# Reading a nanobody interface, round by round

A glutamate on one helix of the target, a carboxymuconolactone decarboxylase-like domain-containing protein from Streptomyces, draws several side chains of the starting nanobody around it. All structures and outcomes here are computed, not measured: changes in binding express how a structure prediction model rates each variant's interface.

Target sequence: MAQDKQNDGPRQQFGDLAPALAGYSEDVLFGQVWENPDLSPRERSLVTVASLITGGSTEQLAFHLGRARENGVSDKELIETITHLAFYAGWPKAMSALTVARTVLTGS

Starting nanobody: EVQLVESGGGLVQAGESLRLSCAASGSLSSYNSLGWYRQPPGKQREGVAAIASTGITYYAESVKGRFAISKANAKNTVYLQMNSLRPEDTAVYYCKVREGYPEYWGQGTQVTVSS

Co-folded model of the target and the binder:
Amino acid sequence: MAQDKQNDGPRQQFGDLAPALAGYSEDVLFGQVWENPDLSPRERSLVTVASLITGGSTEQLAFHLGRARENGVSDKELIETITHLAFYAGWPKAMSALTVARTVLTGS
Amino acid sequence: EVQLVESGGGLVQAGESLRLSCAASGSLSSYNSLGWYRQPPGKQREGVAAIASTGITYYAESVKGRFAISKANAKNTVYLQMNSLRPEDTAVYYCKVREGYPEYWGQGTQVTVSS
């Protein structure tokens, strides 16, 4: 598959340009924050997706919608999350998120 | 290509101890985190303990003070010492490591604690 980065990490992806950010991403964000069981991976994925939708950071949203599915969030729950956030984050941000979700959830 | 093999599970009585081991095929120093998860009967998999590459450890509230995660870099092995076991600790225990984005899981070892 072209552009398949299933085994990619932040260091492989952008460590040549931003080695410190790549290191923090791998060692602290994914290696520490995501590993603390005070929130489950499912709960962390919902929080992360909500933050990306609310902030309008659609470039990273595709990655985290995929991670949410791996962490047990259903496609229906992801659509309901977007629907819910239309009322809190605003309709344009919800519409942008829906465009990304269509691509991730249908594989197109 | 990371292979993880858990061992040390079994049937024990409440109050007893077990030590789980997880042998990794690669160097432990290449992983951003190492951890143990468990899946109780009929329930979803839940985090038990983790050790970050910096040495910081995390524990689920239900096991704090009873379980201890450790590692031996020279043996490429991660351990979970489980003391004062309770029937609710009954589960399949999985070793997990993270290298970048991907996670690698072992096949699991059964721990059964009878009352």
């Amino acid at each position: 598959m072209a552009q398949d980065k299933q085994n990619d990490g932040p260091r492989q992806q952008f460590g040549d340009l931003a080695p410190a950010l790549a290191g923090y991403s791998e060692d602290v964000l994914f290696g520490q924050v995501w590993e603390n069981p005070d929130l489950s991976p499912r709960e962390r994925s919902l929080v992360t997706v909500a933050s990306l939708i609310t902030g309008g950071s659609t470039e990273q949203l595709a990655f985290h919608l995929g991670r949410a599915r791996e962490n047990g969030v259903s496609d229906k729950e992801l659509i309901e999350t977007i629907t819910h956030l239309a009322f809190y984050a605003g309709w344009p941000k919800a519409m942008s998120a829906l465009t990304v979700a269509r691509t991730v959830l249908t594989g197109s | 290509e990371v292979q993880l093999v858990e061992s040390g599970g079994g049937l024990v009585q409440a109050g007893e101890s077990l030590r789980l081991s997880c042998a990794a095929s690669g160097s432990l120093s290449s992983y951003n985190s190492l951890g143990w998860y468990r899946q109780p009967p009929g329930k979803q998999r839940e985090g038990v303990a983790a050790i970050a590459s910096t040495g910081i450890t995390y524990y689920a509230e239900s096991v704090k003070g009873r379980f201890a995660i450790s590692k031996a870099n020279a043996k490429n092995t991660v351990y979970l010492q489980m003391n004062s076991l309770r029937p609710e600790d009954t589960a399949v225990y999985y070793c997990k490591v993270r290298e970048g984005y991907p996670e690698y899981w072992g096949q699991g070892t059964q721990v059964t604690v009878s009352s």

Numbering is sequential along each chain, not by antibody convention. The glutamate is target Glu35, which hydrogen-bonds to binder Tyr37 and forms salt bridges with binder Lys96 and Arg98. Each round makes replacements in the reference, the best nanobody so far.

## Round 1

What does p.Tyr58Leu/p.Pro102Asp, in CDR2 and CDR3, do?

Result: The variant ranks better and becomes the reference. Leu58 keeps tyrosine's packing on target Gln32 and Asn36 and adds Glu35. Asp102 sits near the like-charged target Asp8, but binder Glu103 gains a salt bridge with target Arg67. Neither replacement can be credited alone.

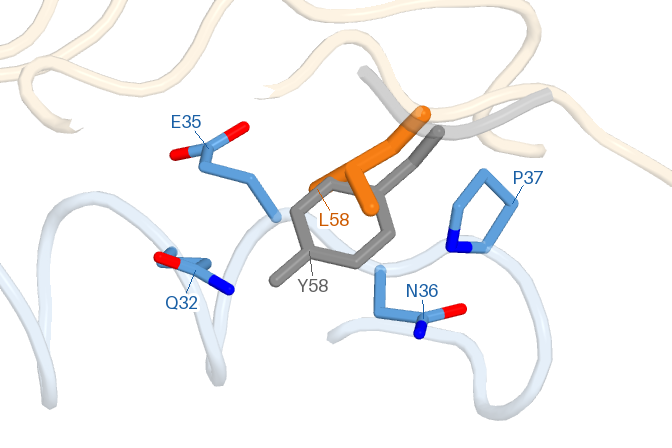
Binder p.Tyr58Leu beside target Gln32, Glu35 and Asn36, with the old side chain gray, the new orange and target residues blue. Dashes in these pictures mark polar contacts in a single prediction; the text counts only contacts that most of the models share.

## Round 2

How does p.Ala50Arg/p.Arg98Leu, in CDR2 and CDR3, fare?

Result: It ranks far worse, with no reliable placement on the target. Leucine cannot reproduce Arg98's salt bridge to target Glu35 or hydrogen bond to the Phe30 backbone. Arginine may also crowd the spot where Ala50 grazed Glu35.

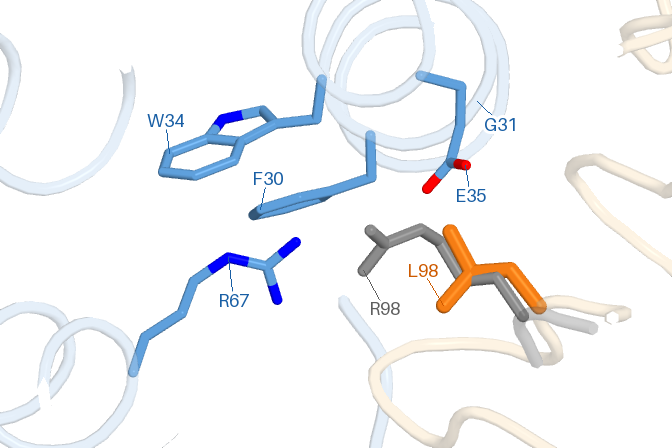
Binder p.Arg98Leu near target Phe30 and Glu35.

## Round 3

What follows from p.Asn32Trp/p.Gly100Ser/p.Tyr101Lys, spanning CDR1 and CDR3?

Result: The variant scores far below the reference, and its position is uncertain. Asn32 had hydrogen-bonded to target Asp27, while Tyr101 lay against target Pro10, Phe30 and Phe63. Lysine probably suits that nonpolar patch poorly.

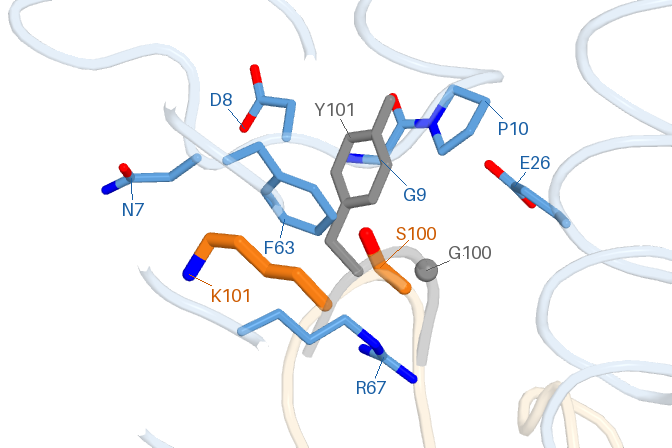
Binder p.Tyr101Lys/p.Gly100Ser near target Pro10, Glu26 and Phe63.

## Round 4

What happens with p.Arg98His/p.Glu99Leu/p.Gly100Tyr, all in CDR3?

Result: This is a far poorer predicted binder. His98 still touches target Phe30 but loses the backbone hydrogen bond and the Glu35 salt bridge. Tyr100 adds packing on target Gly9 and Glu26, apparently too little to compensate, and Leu99 makes no lasting contact.

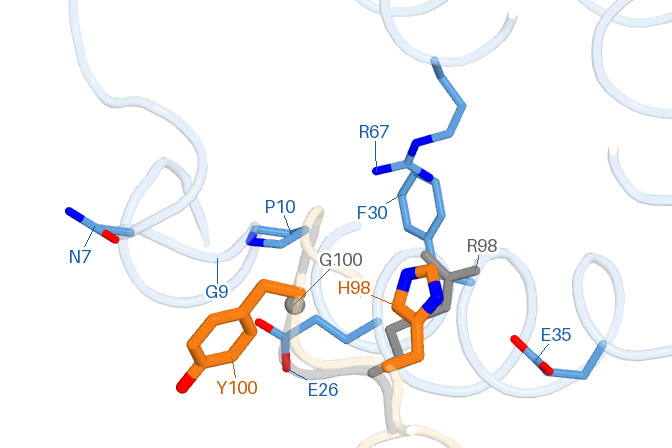
Binder p.Arg98His/p.Gly100Tyr near target Glu26, Phe30 and Glu35.

## Round 5

How does the CDR3 set p.Glu99His/p.Tyr101Ala/p.Asp102Thr compare?

Result: It underperforms in silico. Ala101 retains the backbone hydrogen bond to target Arg67 but gives up all of the ring's packing, the likeliest cost. His99 and Thr102 find no steady partner.

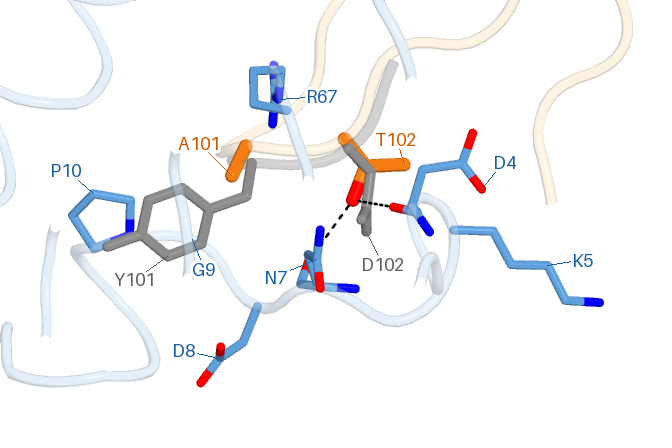
Binder p.Tyr101Ala/p.Asp102Thr near target Asp8, Pro10 and Arg67.

## Round 6

What comes of p.Ala52Leu/p.Tyr101Phe, in CDR2 and CDR3?

Result: The pair ranks far worse, and no dependable complex emerges. Phenylalanine lacks the hydroxyl that probably bonded to target Gln13, and leucine adds bulk where Ala52 met target Gln32. Either could matter.

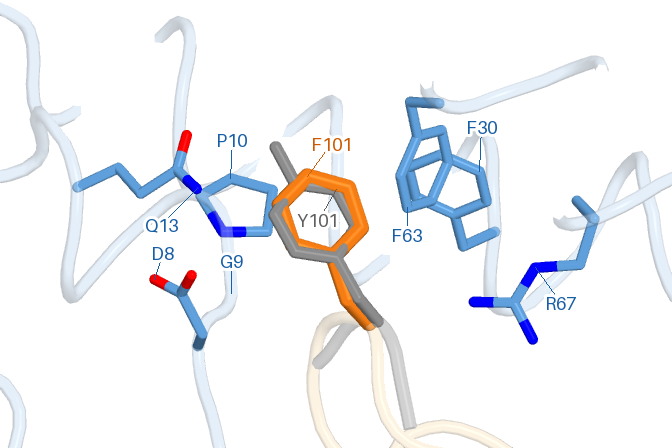
Binder p.Tyr101Phe near target Gln13, Phe30 and Phe63.

## Round 7

Where does p.Asn32Asp/p.Leu58His, in CDR1 and CDR2, land?

Result: It scores far below the reference, without a trustworthy docking. Asp32 would bring negative charge to target Glu26 and Asp27, plausibly repelling them. His58 puts a polar ring where leucine rested on target Gln32, Glu35 and Asn36.

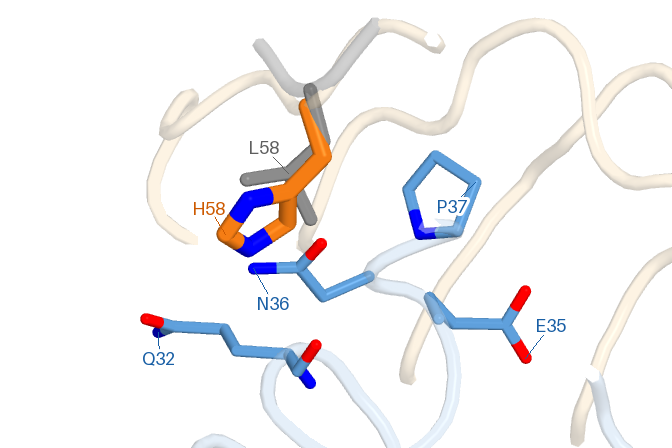
Binder p.Leu58His beside target Gln32, Glu35 and Asn36.

## Round 8

What does p.Asn32Arg/p.Ala52Leu/p.Thr54Asn, across CDR1 and CDR2, bring?

Result: The design is a poorer predicted binder. Arg32 forms salt bridges with target Glu26 and Asp27 but approaches the positive Arg11. Leu52 reaches target Glu35 while Leu58 loses it, and Asn54 drops threonine's hydrogen bond to target Gln32. New salt bridges do not guarantee a gain.

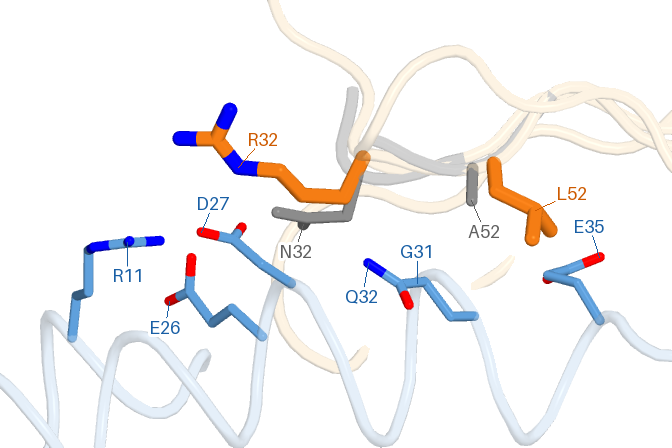
Binder p.Asn32Arg/p.Ala52Leu near target Arg11, Glu26, Asp27 and Gln32.

## Round 9

How does CDR3 respond to p.Arg98Trp/p.Glu103Trp?

Result: The variant ranks worse. Trp98 lies against target Phe30, and Trp103 against target Trp34 and Arg67, but the old residues' salt bridges to target Glu35 and Arg67 are gone. Aromatic packing seems an inadequate trade here.

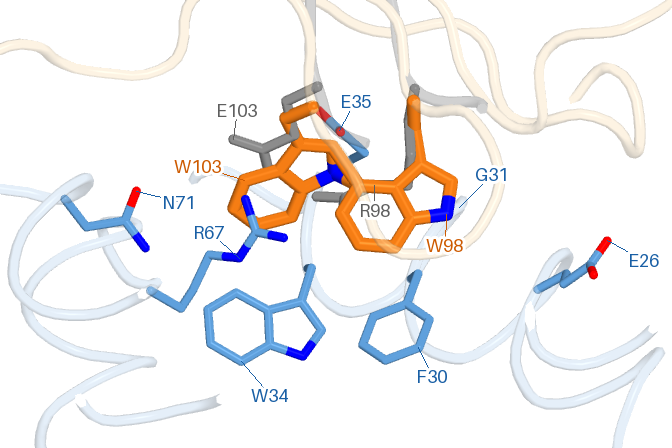
Binder p.Arg98Trp/p.Glu103Trp near target Phe30, Trp34, Glu35 and Arg67.

## Round 10

What is the effect of p.Glu99Phe/p.Asp102Leu/p.Glu103Asn in CDR3?

Result: It ranks about level with the reference, which is kept. The new side chains make little contact. Losing the salt bridge to target Arg67 may be offset by removing negative charge near target Asp8 and Glu35.

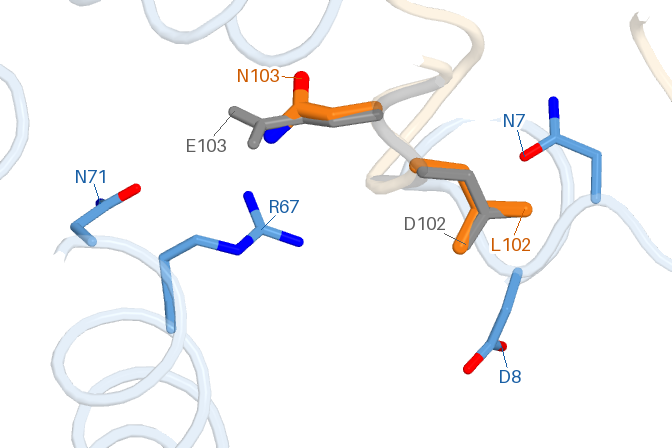
Binder p.Asp102Leu/p.Glu103Asn near target Asp8 and Arg67.

## Round 11

How does p.Glu99Asp/p.Gly100Arg, also in CDR3, perform?

Result: It underperforms badly in silico, with no credible binding mode. Both original residues only brushed target Asp8, and Gly100 also Gly9 and Glu26, so lost contacts explain little. Arginine may fit poorly despite the nearby acids.

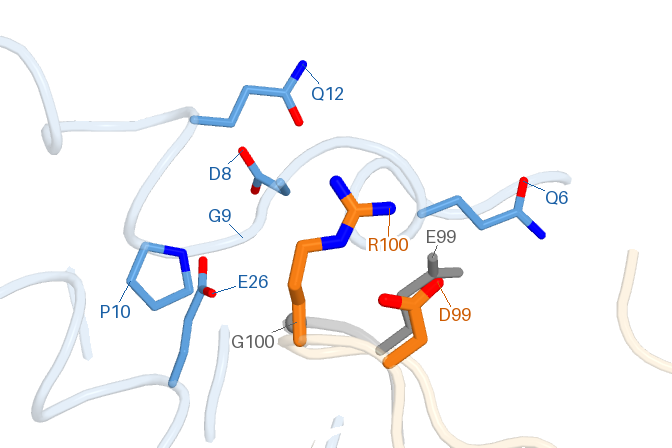
Binder p.Gly100Arg/p.Glu99Asp near target Asp8, Gly9 and Glu26.

## Round 12

What about p.Asn32Tyr/p.Asp102Thr/p.Glu103Asp, in CDR1 and CDR3?

Result: Its score falls far below the reference's. Tyr32 still touches target Glu26 but loses the hydrogen bond to Asp27. Asp103 preserves the salt bridge to target Arg67, which Thr102 grazes. These modest shifts do not explain so large a drop.

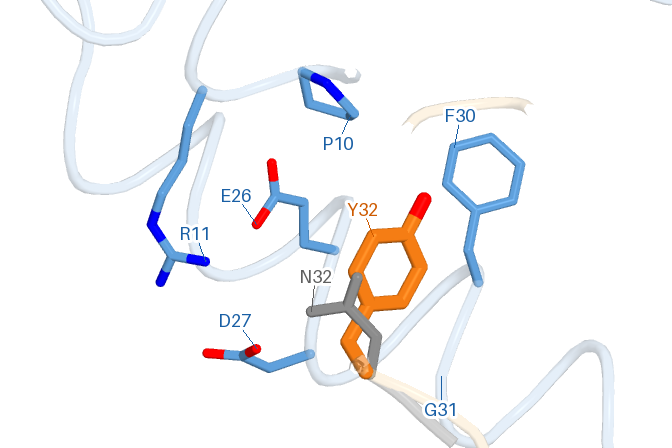
Binder p.Asn32Tyr near target Glu26, Asp27 and Phe30.

## Round 13

What does p.Gly100Lys/p.Tyr101Lys do in CDR3?

Result: It makes a far poorer predicted binder that cannot be placed with confidence. As in round 3, lysine displaces the ring that covered target Pro10, Phe30 and Phe63. Paired charges are probably costly to bury there.

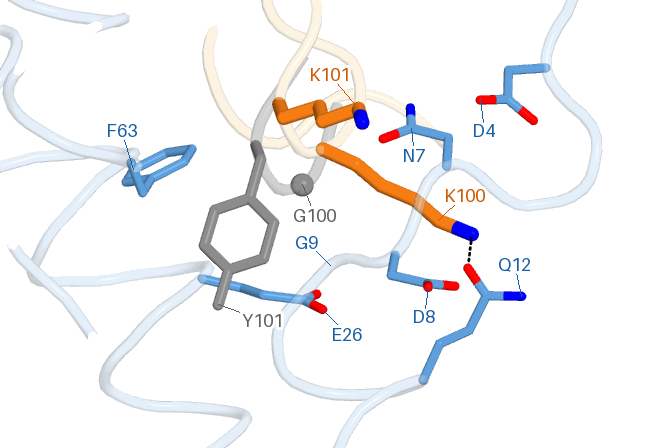
Binder p.Tyr101Lys/p.Gly100Lys near target Asp8, Glu26 and Phe63.

## Round 14

How does p.Gly100Phe/p.Tyr101Trp fare at the same positions?

Result: It outperforms the reference in silico and takes its place. Phe100 covers target Gly9, Pro10, Glu26 and Phe30, partly tyrosine's old ground. Trp101 keeps target Phe30, Phe63 and the bond to Arg67 while reaching Trp34 and His64. Together the rings seem to cover the nonpolar patch more fully. Binder Asn32 switches its hydrogen bond from target Asp27 to the Glu26 backbone.

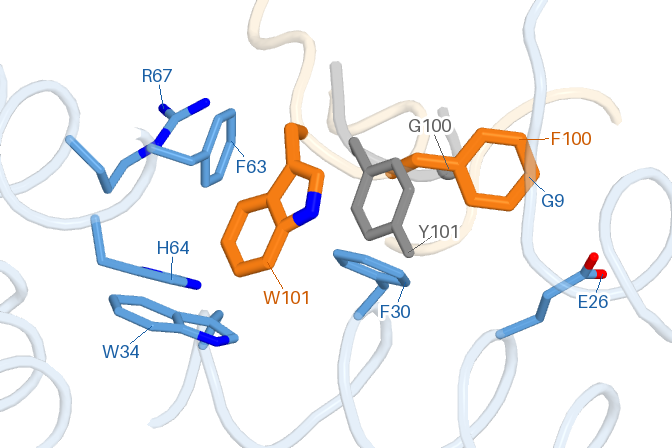
Binder p.Tyr101Trp/p.Gly100Phe near target Phe30, Trp34, Phe63 and His64.

## Round 15

What follows from p.Ser53Thr/p.Phe100Tyr, in CDR2 and CDR3?

Result: The variant ranks worse. Thr53, like serine, only skims target Asp27. Tyr100 trades packing on target Glu26 for Asp8, so its hydroxyl may shift the ring, though that replacement is not tested alone.

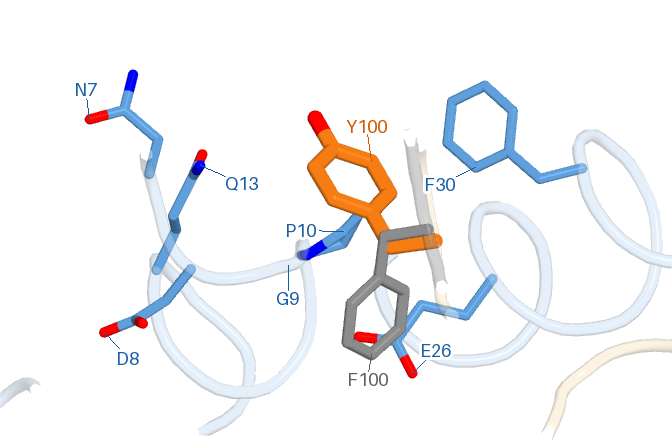
Binder p.Phe100Tyr near target Asp8, Pro10, Glu26 and Phe30.

## Round 16

Where does p.Ser30Lys/p.Ala52Ser/p.Ile56Val, in CDR1 and CDR2, stand?

Result: It scores above the reference and is carried forward. Ser52 and Val56 rest on target Gly31 and Gln32 respectively, as their predecessors did, and position 30 still has no steady contact. The contacts leave the gain unexplained.

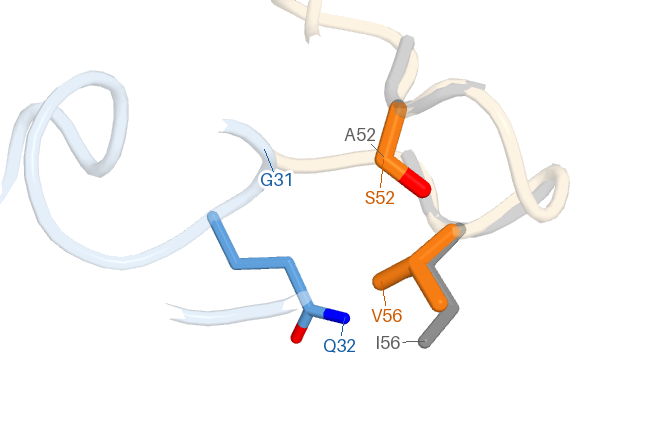
Binder p.Ala52Ser/p.Ile56Val beside target Gly31 and Gln32.

## Round 17

What happens with p.Ser52Leu/p.Trp101Glu, in CDR2 and CDR3?

Result: The design ranks far worse and lacks a convincing pose. Glutamate would put a charge where tryptophan lay among target Phe30, Trp34 and Phe63, and leucine may crowd target Gly31.

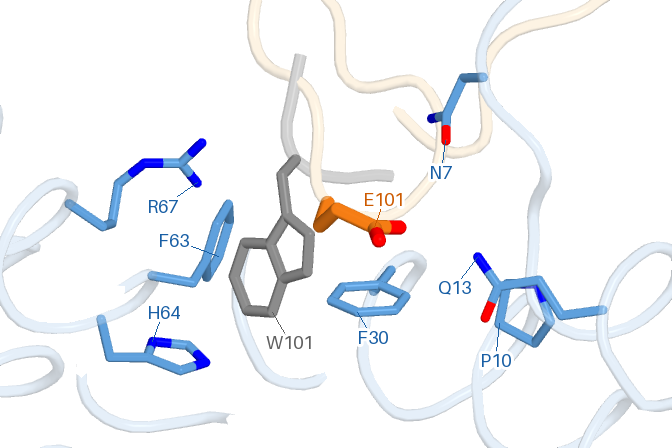
Binder p.Trp101Glu near target Phe30, Phe63 and His64.

## What the predictions favor

The best design is that of round 16, which also carries the replacements of rounds 1 and 14. It ranks far better than the start, with a confidently predicted interface.

Final nanobody: EVQLVESGGGLVQAGESLRLSCAASGSLSKYNSLGWYRQPPGKQREGVAAISSTGVTLYAESVKGRFAISKANAKNTVYLQMNSLRPEDTAVYYCKVREFWDEYWGQGTQVTVSS

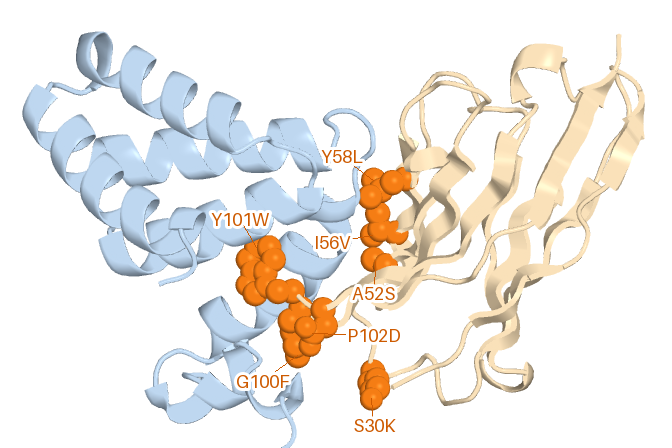
The final complex, with the target pale blue, the binder pale orange and side chains that differ from the start as orange spheres.

The predictions favor aromatic residues in CDR3: binder Phe100 over target Pro10 and Phe30, and Trp101 against target Phe30, Trp34, Phe63 and His64. Target Glu35 is served by positive Lys96 and Arg98 and the hydrogen-bonding Tyr37 of the binder. Along target Gly31, Gln32 and Asn36, the favored binder has small Ser52 and aliphatic Val56 and Leu58, with neutral, polar Asn32 beside target Glu26. The binder's acids at 99, 102 and 103 appear less essential.

Since replacements always come in groups, the cautions are inferences: avoid charge at binder positions 100 and 101, leucine at 52, and giving up Arg98 or Asn32. Every variant with one of those changes ranks worse than its reference.